# Side-chain edits in a nanobody against a fimbrial protein

The target was a fimbrial protein from Enterobacteriaceae, or possibly one domain of it: MGRRQSISRGGLTEAVLLCGALAALPAQADTDVEFSGTLVADPCLVDTDSQEQEIDFGNIVSKTFISHESTAPKDFRIHLLECDVTLGTQVSVAFLGDESLTQPGAFAVSGDAKGIAVRIEDAEGRTVTPNREYVAAELLPGETILTYRARITATDVSEVTEGEFTAVATFALDWE

The starting binder was a nanobody (VHH): EVQLVESGGGLVQAGGSLRLSCVASGIFIGKRLMAWYRQPPGNERDWVATIFRSTPAYADSVKGRFTVSRDNAKNTLYLQMNSLEPEDTATYYCWDDKYDIWGQGTLVTVSS

This is the structural model for those sequences.
């Protein structure tokens, strides 16, 4: 009984552990520096093909505006990929650009054409005014698609001058 | 009460620079959609620049000369105006989209 391993294992092991713990205590004076904060990730990635888009309206005849205030719409989309709805549930969109002075809520055009502007609408046909934030969608896990429409508009056919034109809108997103 | 207060306007010679400030109170400007507009004498109010989150955009007439930015620690929106031209003469207004709130304006006069 007296030479049982309990003497050497228990006593020396606990003593070595205490000595090891005491030696570790001086090493614990070399403590880790704790840093804390919140790194915020975006819930989705914007698809690369959505980041720069060109919408070509082709040749538009000025007579279109005699009986219609606008062209037929052209759809365009913003694809949001790898959406993690635990990081956010909602996306807001703003289209930033120059607002038409003669057609409030439309984007100004550049070039030779006069009397026209570009109007962006959401999927429900509501006007998306330049430089205004709109709630665009609840996020779906994986992929969320934002659908918009663009039209060429004129409010006074007598002011319409034919020619080439461009308009630029920058979109920006925020998440909730 | 939400207020926006512009400052930094004045008289400057063509080619000069000015920095406009818009101090917000009653809101945190954070990542909000905010903009600068200007009204030239006898004309309608024109869009100058917008910032939403970290994304700026500029009117073609000011692109490359003007910079919009904000300092969240000071709750202040800035418009840095470089290479000023007489056509930049206007009252400059700060605007917040969410509350549809305007500042009182600050007059910029660019002499030739």
């Amino acid at each position: 009984m007296g030479r049982r391993q309990s003497i050497s294992r228990g006593g020396l092991t606990e003593a070595v552990l205490l000595c090891g713990a005491l030696a570790a205590l001086p090493a614990q004076a070399d403590t880790d520096v704790e840093f804390s904060g919140t790194l915020v990730a975006d819930p989705c990635l914007v698809d690369t093909d959505s980041q720069e888009q060109e919408i070509d309206f082709g040749n538009i005849v000025s007579k279109t505006f005699i009986s219609h205030e606008s062209t037929a719409p052209k759809d365009f989309r913003i694809h949001l990929l790898e959406c993690d709805v635990t990081l956010g549930t909602q996306v807001s969109v703003a289209f930033l650009g120059d607002e038409s002075l003669t057609q409030p809520g439309a984007f100004a055009v550049s070039g030779d054409a006069k009397g026209i502007a570009v109007r962006i609408e959401d999927a429900e046909g509501r006007t998306v005014t330049p430089n205004r934030e709109y709630v665009a969608a609840e996020l779906l896990p994986g992929e969320t698609i934002l659908t918009y429409r663009a039209r060429i508009t004129a409010t006074d056919v007598s002011e319409v001058t034919e020619g080439e034109f461009t308009a630029v809108a920058t979109f920006a997103l925020d998440w909730e | 009460e939400v207020q926006l207060v512009e400052s930094g306007g004045g008289l400057v010679q063509a080619g000069g620079s000015l920095r406009l400030s818009c101090v917000a109170s009653g809101i945190f400007i954070g990542k909000r959609l905010m903009a600068w507009y200007r009204q030239p004498p006898g004309n309608e109010r024109d869009w100058v620049a917008t910032i939403f989150r970290s994304t700026p955009a500029y009117a073609d007439s000011v692109k490359g000369r003007f910079t919009v930015s904000r300092d969240n620690a000071k709750n202040t929106l800035y418009l840095q105006m470089n290479s000023l031209e007489p056509e930049d003469t206007a009252t400059y207004y700060c605007w917040d989209d969410k509350y549809d709130i305007w500042g009182q304006g600050t007059l910029v006069t660019v002499s030739s």

The modelled site on the target comprised strand residues S92 to A94, L96 and T170 to W175, with loop residues including D42, G97, D98 and N131 to E133. It thus mixed small and hydrophobic side chains with several charged ones.

Every verdict on binding here is a prediction, resting on computed structures rather than measurement. Numbering is sequential along each chain and follows no antibody scheme. Each mutant was made from the best binder so far, the incumbent, and compared with it.

## S to D at position 54, Y to L at position 99

This mutant ranked higher than the starting design and became the incumbent. Neither position 54 in CDR2 nor position 99 in CDR3 held a steady contact with the target, before or after. The binder's neighbouring R53 newly leaned on target D174, which suggested an indirect effect, though neither edit could be credited alone.

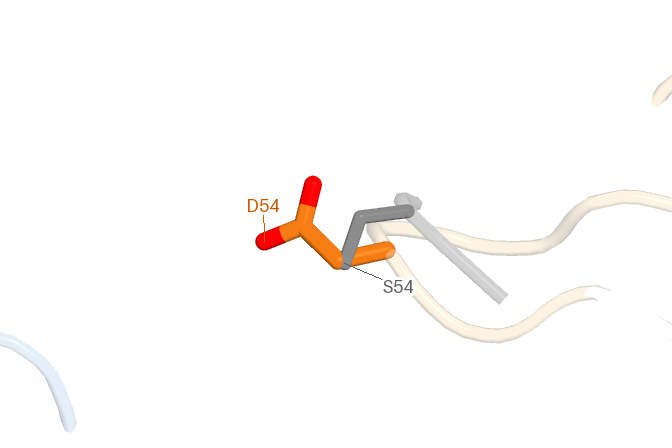
S to D at position 54, with the old side chain gray and the new one orange; target residues, blue in other close-ups, are too distant to appear. These views use one predicted model apiece and draw its polar contacts as dashes; the text goes by what most predictions agree on, which may be fewer bonds.

## R to H at position 53, D to N at position 97

The pair gave a far poorer predicted binder. R53 had formed salt bridges with target D42 and D174, whereas histidine only lay against D174 and hydrogen-bonded to it. The binder's D97 had paired with target R132 and hydrogen-bonded to the E133 backbone, but asparagine merely grazed both. Either loss of charge pairing could have been responsible.

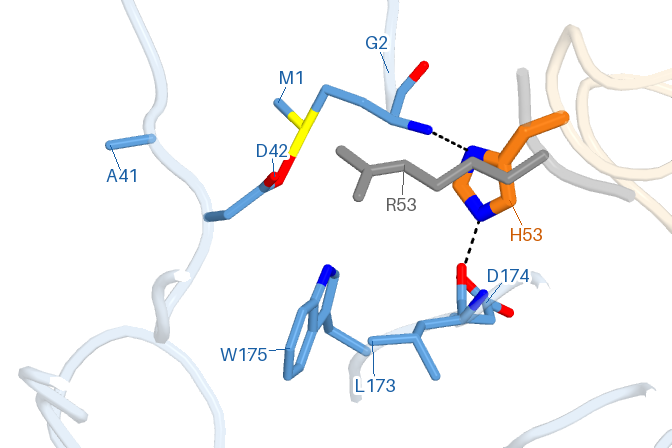
R to H at position 53, near target D42, L173, D174 and W175.

## K to R at position 31

Arginine at this CDR1 position made a better predicted binder and was carried forward. Both side chains rested against target D174 and formed a salt bridge with it. Arginine's flat guanidinium group may meet a carboxylate more favorably, but the unchanged contacts did not explain the gain.

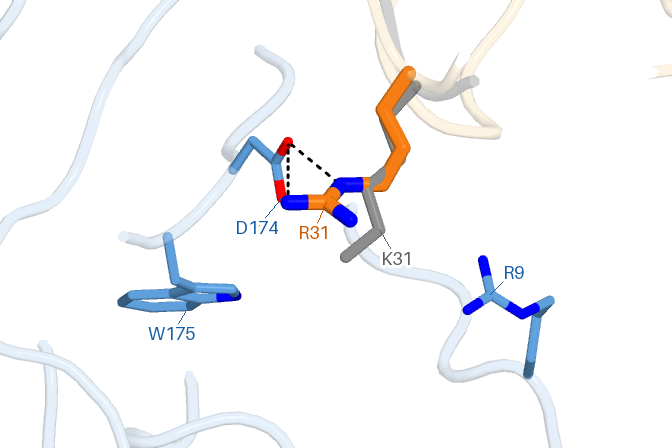
K to R at position 31, beside target R9, D174 and W175.

## T to V at position 55, P to T at position 56

The ranking hardly moved, and the incumbent stayed. Valine, similar in shape to threonine, sat against target A172 as before, suggesting that the hydroxyl was dispensable. Position 56 still only brushed target L96, while the binder's F52 lost touch with target S92 at no evident cost.

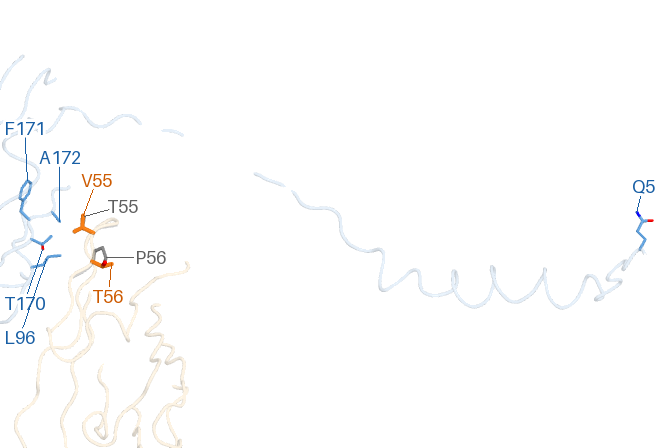
T to V at position 55 and P to T at position 56, with target L96 and T170 to A172.

## F to P at position 28, P to A at position 56

This mutant ranked higher, and both edits entered the incumbent. Neither residue at position 28 engaged the target steadily, and alanine at 56 skimmed target L96 as proline had. The contacts therefore offered no explanation. Since proline restricts the backbone, adding one to CDR1 or removing one from CDR2 may have altered loop shape.

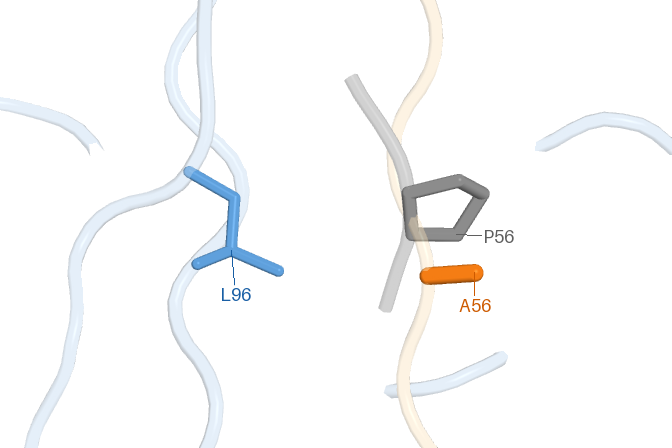
P to A at position 56, next to target L96.

## R to G at position 53, T to V at position 55

The result ranked about level with the incumbent and was not adopted. Glycine gave up the salt bridges to target D42 and D174, while valine preserved the contact with target A172. Those bridges apparently contributed little overall, unless valine was compensating.

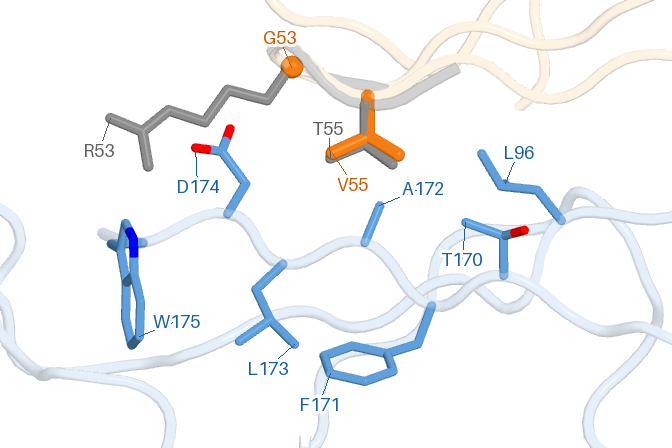
R to G at position 53 and T to V at position 55, with target L96 and T170 to W175.

## R to K at position 53

Lysine left the ranking essentially unchanged, so arginine remained. It kept the salt bridge to target D42 and still touched D174, though without pairing with its charge. The second bridge seemed unnecessary.

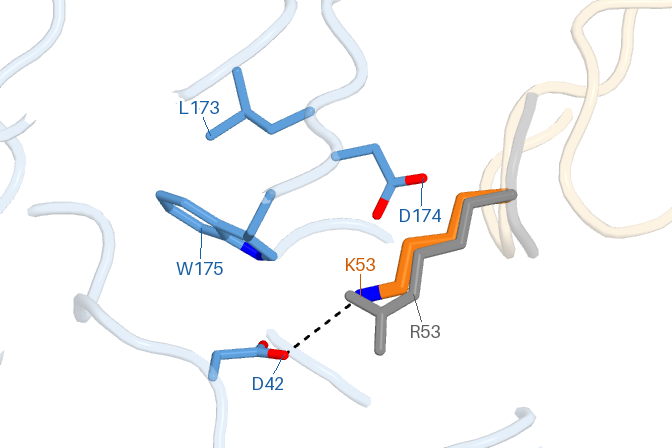
R to K at position 53, near target D42 and D174.

## R to G at position 53

Glycine alone was a comparable predicted binder and did not displace the incumbent. The position again lost its hold on target D42 and D174, now with no second edit to compensate. Salt bridges can yield little when their attraction is offset by the cost of shedding water and immobilizing a long side chain, as may have happened here.

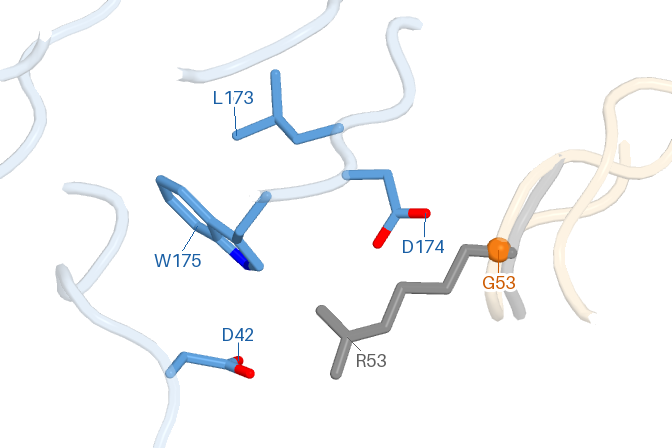
R to G at position 53, with target D42 and L173 to W175.

## T to Y at position 55

Tyrosine ranked far lower. It still met target A172, but the interface shifted around it. The binder's Y37 and W47 reached target E99, and its R53 hydrogen-bonded to the backbone of target L173, while its T50 lost both packing and a hydrogen bond with target N131. The large ring probably pushed the nanobody into a less favorable position.

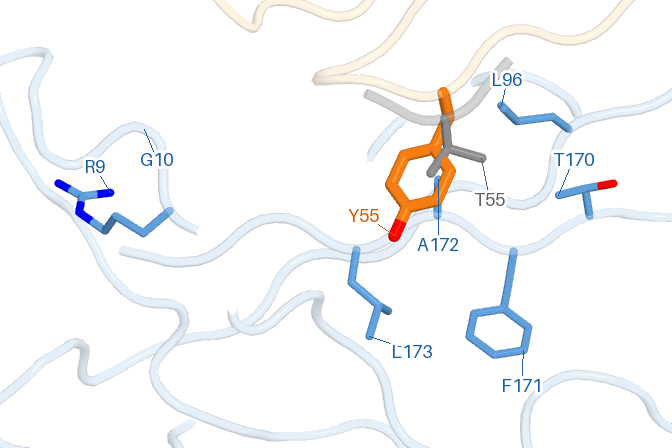
T to Y at position 55, among target L96 and T170 to L173.

## R to Y at position 53, T to V at position 55

This combination roughly tied with the incumbent, which was retained. Tyrosine replaced the salt bridges with a hydrogen bond to target D42 and stayed against D174. Valine once more stood in for threonine at target A172.

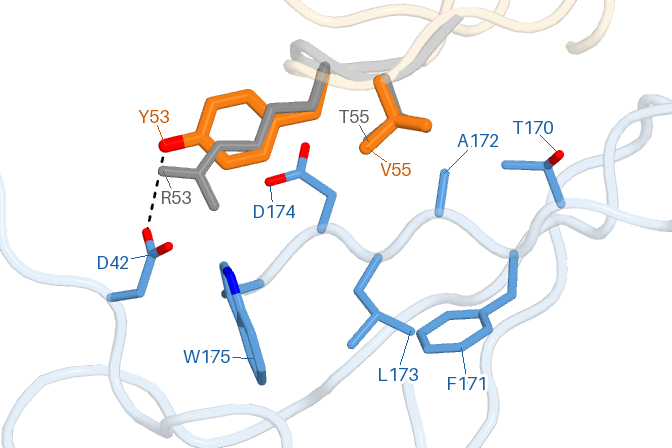
R to Y at position 53 and T to V at position 55, with target D42, A172 and D174.

## L to I at position 33, A to K at position 56

A much poorer predicted binder resulted. Isoleucine touched the same target residues as leucine, N131 to E133, and lysine lost only a glancing contact with target L96. The binder's D100 even gained a salt bridge to target R132. These contacts did not account for the fall, which might have reflected either isoleucine's branching near the backbone or the added charge.

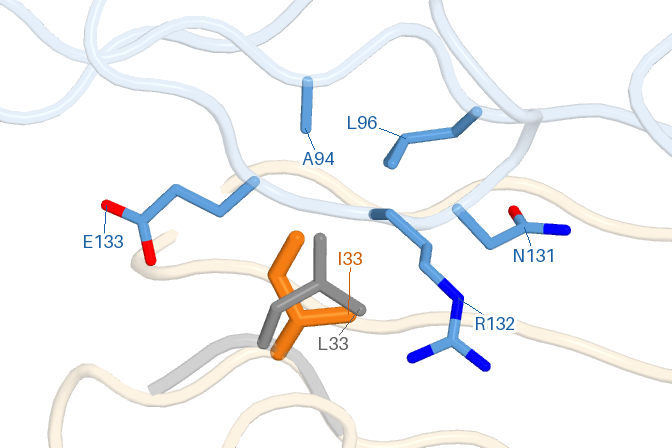
L to I at position 33, facing target A94, L96 and N131 to E133.

## R to I at position 31, F to I at position 52

The two isoleucines lowered the ranking. Position 31 lost its salt bridge and scarcely reached target D174. The binder's F52 had spanned target S92, A94, E133 and A172 to D174, of which isoleucine retained only E133. As with tyrosine at 55, binder Y37 and W47 engaged target E99 while binder T50 left target N131. Lost charge and lost coverage were both plausible causes.

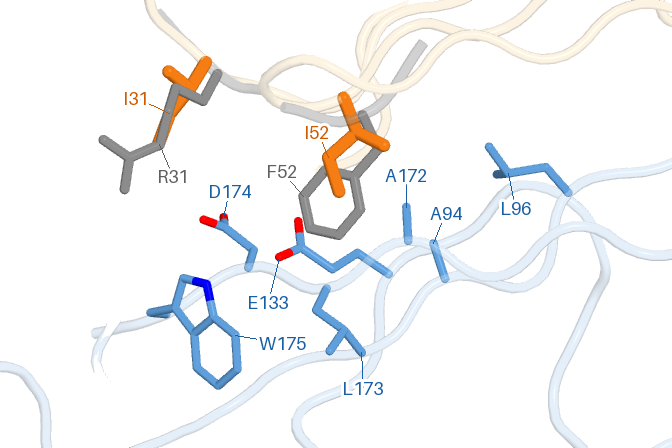
R to I at position 31 and F to I at position 52, with target A94, E133, A172 and D174.

## F to W at position 52, T to P at position 55

This mutant ranked far below the incumbent. Tryptophan kept phenylalanine's contacts and added target V93, but proline no longer held target A172. Target N131 also parted from the binder's L33 and T50. The larger ring or the constrained backbone may have unseated the neighbouring residues.

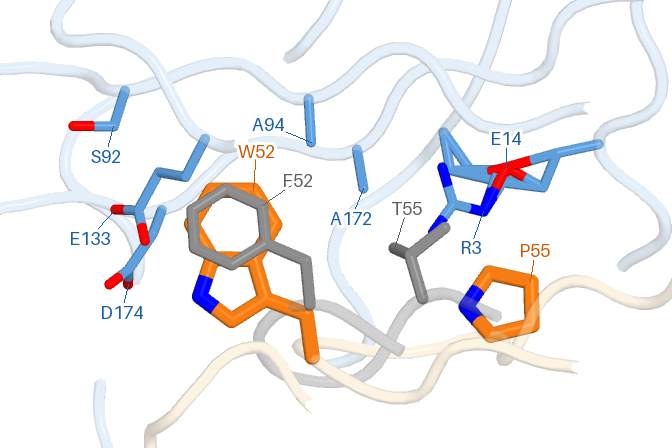
F to W at position 52 and T to P at position 55, with target S92, A94, E133, A172 and D174.

## R to Y at position 53

On its own, tyrosine made no appreciable difference to the ranking and was not kept. It again exchanged the salt bridges for a hydrogen bond to target D42 while resting on D174. The binder's D54 came close to the like-charged target D42, without an apparent net penalty.

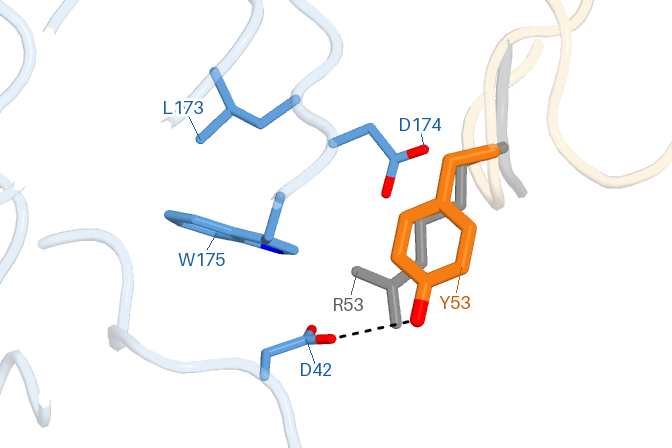
R to Y at position 53, near target D42 and L173 to W175.

## T to V at position 50, A to Y at position 56

These edits produced a poorer predicted binder. Valine, lacking threonine's hydroxyl, stayed on target L96 but lost the hydrogen bond and all other contact with N131. Tyrosine found no steady partner, although the binder's T55 now reached target L96. Separation from N131 was a likely cause, but the edits were not tested apart.

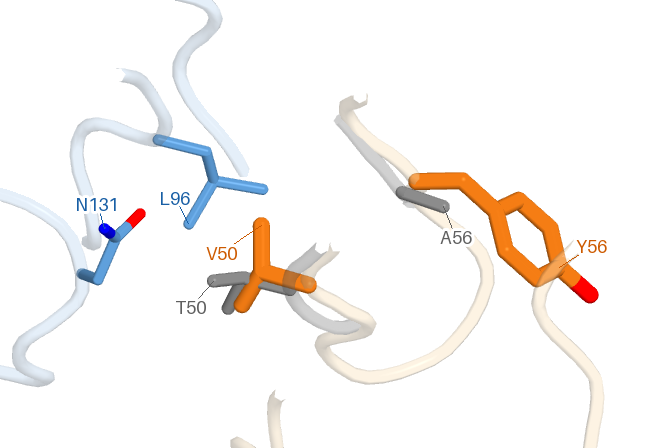
T to V at position 50 and A to Y at position 56, with target L96 and N131.

## L to E at position 33

Glutamate ranked far lower. Leucine had nestled against target N131 to E133, whereas the mutant could not be placed reliably on the target, leaving its contacts unknown. Burying a carboxylate near target E133 would plausibly be costly, even with R132 nearby.

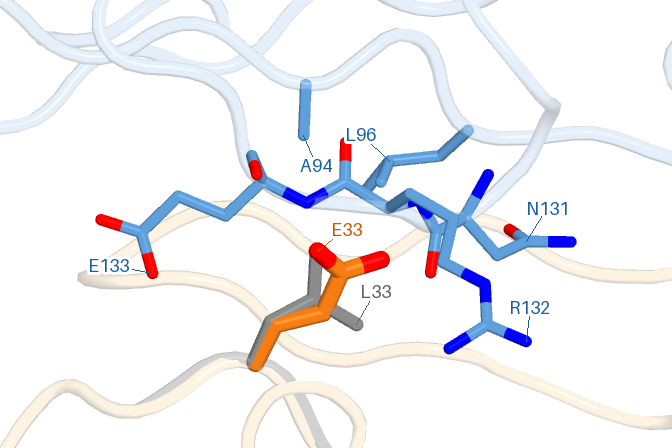
L to E at position 33, laid onto the incumbent's pose beside target A94, L96 and N131 to E133.

## R to K at position 31, F to L at position 52

The mutant ranked on a par with the incumbent and was not adopted. Lysine lost the salt bridge and only grazed target D174. Leucine held target E133, A172 and D174 while releasing S92, A94 and L173. A new salt bridge between binder D100 and target R132 may have offset these losses.

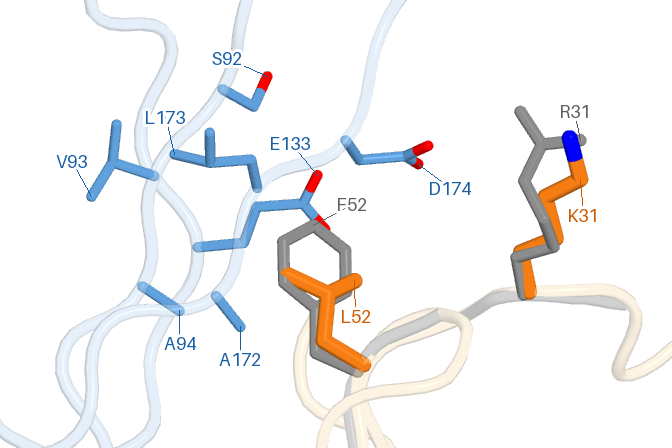
R to K at position 31 and F to L at position 52, with target S92 to A94, E133 and A172 to D174.

## The final design and what the target favored

The best design carried F to P at position 28, K to R at position 31, S to D at position 54, P to A at position 56 and Y to L at position 99. It ranked far higher than the start, and its interface was confidently predicted.

Its sequence was: EVQLVESGGGLVQAGGSLRLSCVASGIPIGRRLMAWYRQPPGNERDWVATIFRDTAAYADSVKGRFTVSRDNAKNTLYLQMNSLEPEDTATYYCWDDKLDIWGQGTLVTVSS

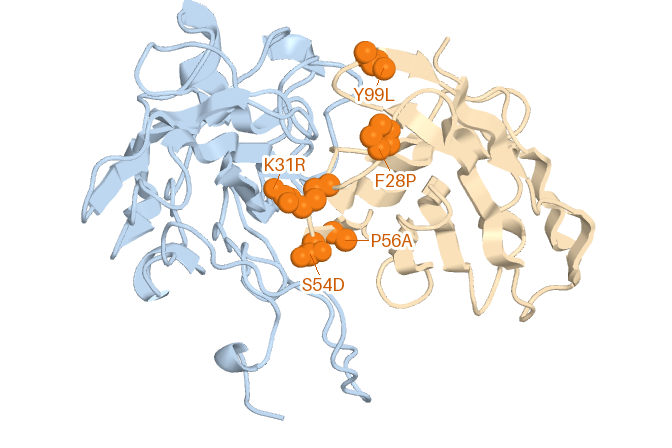
The final complex, with the target pale blue, the binder pale orange and side chains that differ from the start as orange spheres.

The predictions favored a close fit to the target's N131 to E133 loop, supplied by the binder's hydrophobic L33, hydrogen-bonding T50, aromatic W47 and W95, and acidic D97. Every mutant seen to lose the contact between position 50 and target N131 ranked lower. The case for an acid at 97 was indirect: its removal accompanied histidine at 53, a position that otherwise tolerated glycine, lysine and tyrosine.

Along the target's strands, the predictions favored arginine at binder position 31, opposite target D174, and phenylalanine at 52, although lysine and leucine together did about as well. Binder position 55 suited a compact threonine or valine against target A172, while binder A57 covered target L96. The clearest things to avoid were an acid at 33 and a bulky ring at 55. Isoleucine at 31, 33 or 52, tryptophan at 52, proline at 55 and large residues at 56 were also suspect, though each appeared only alongside another edit.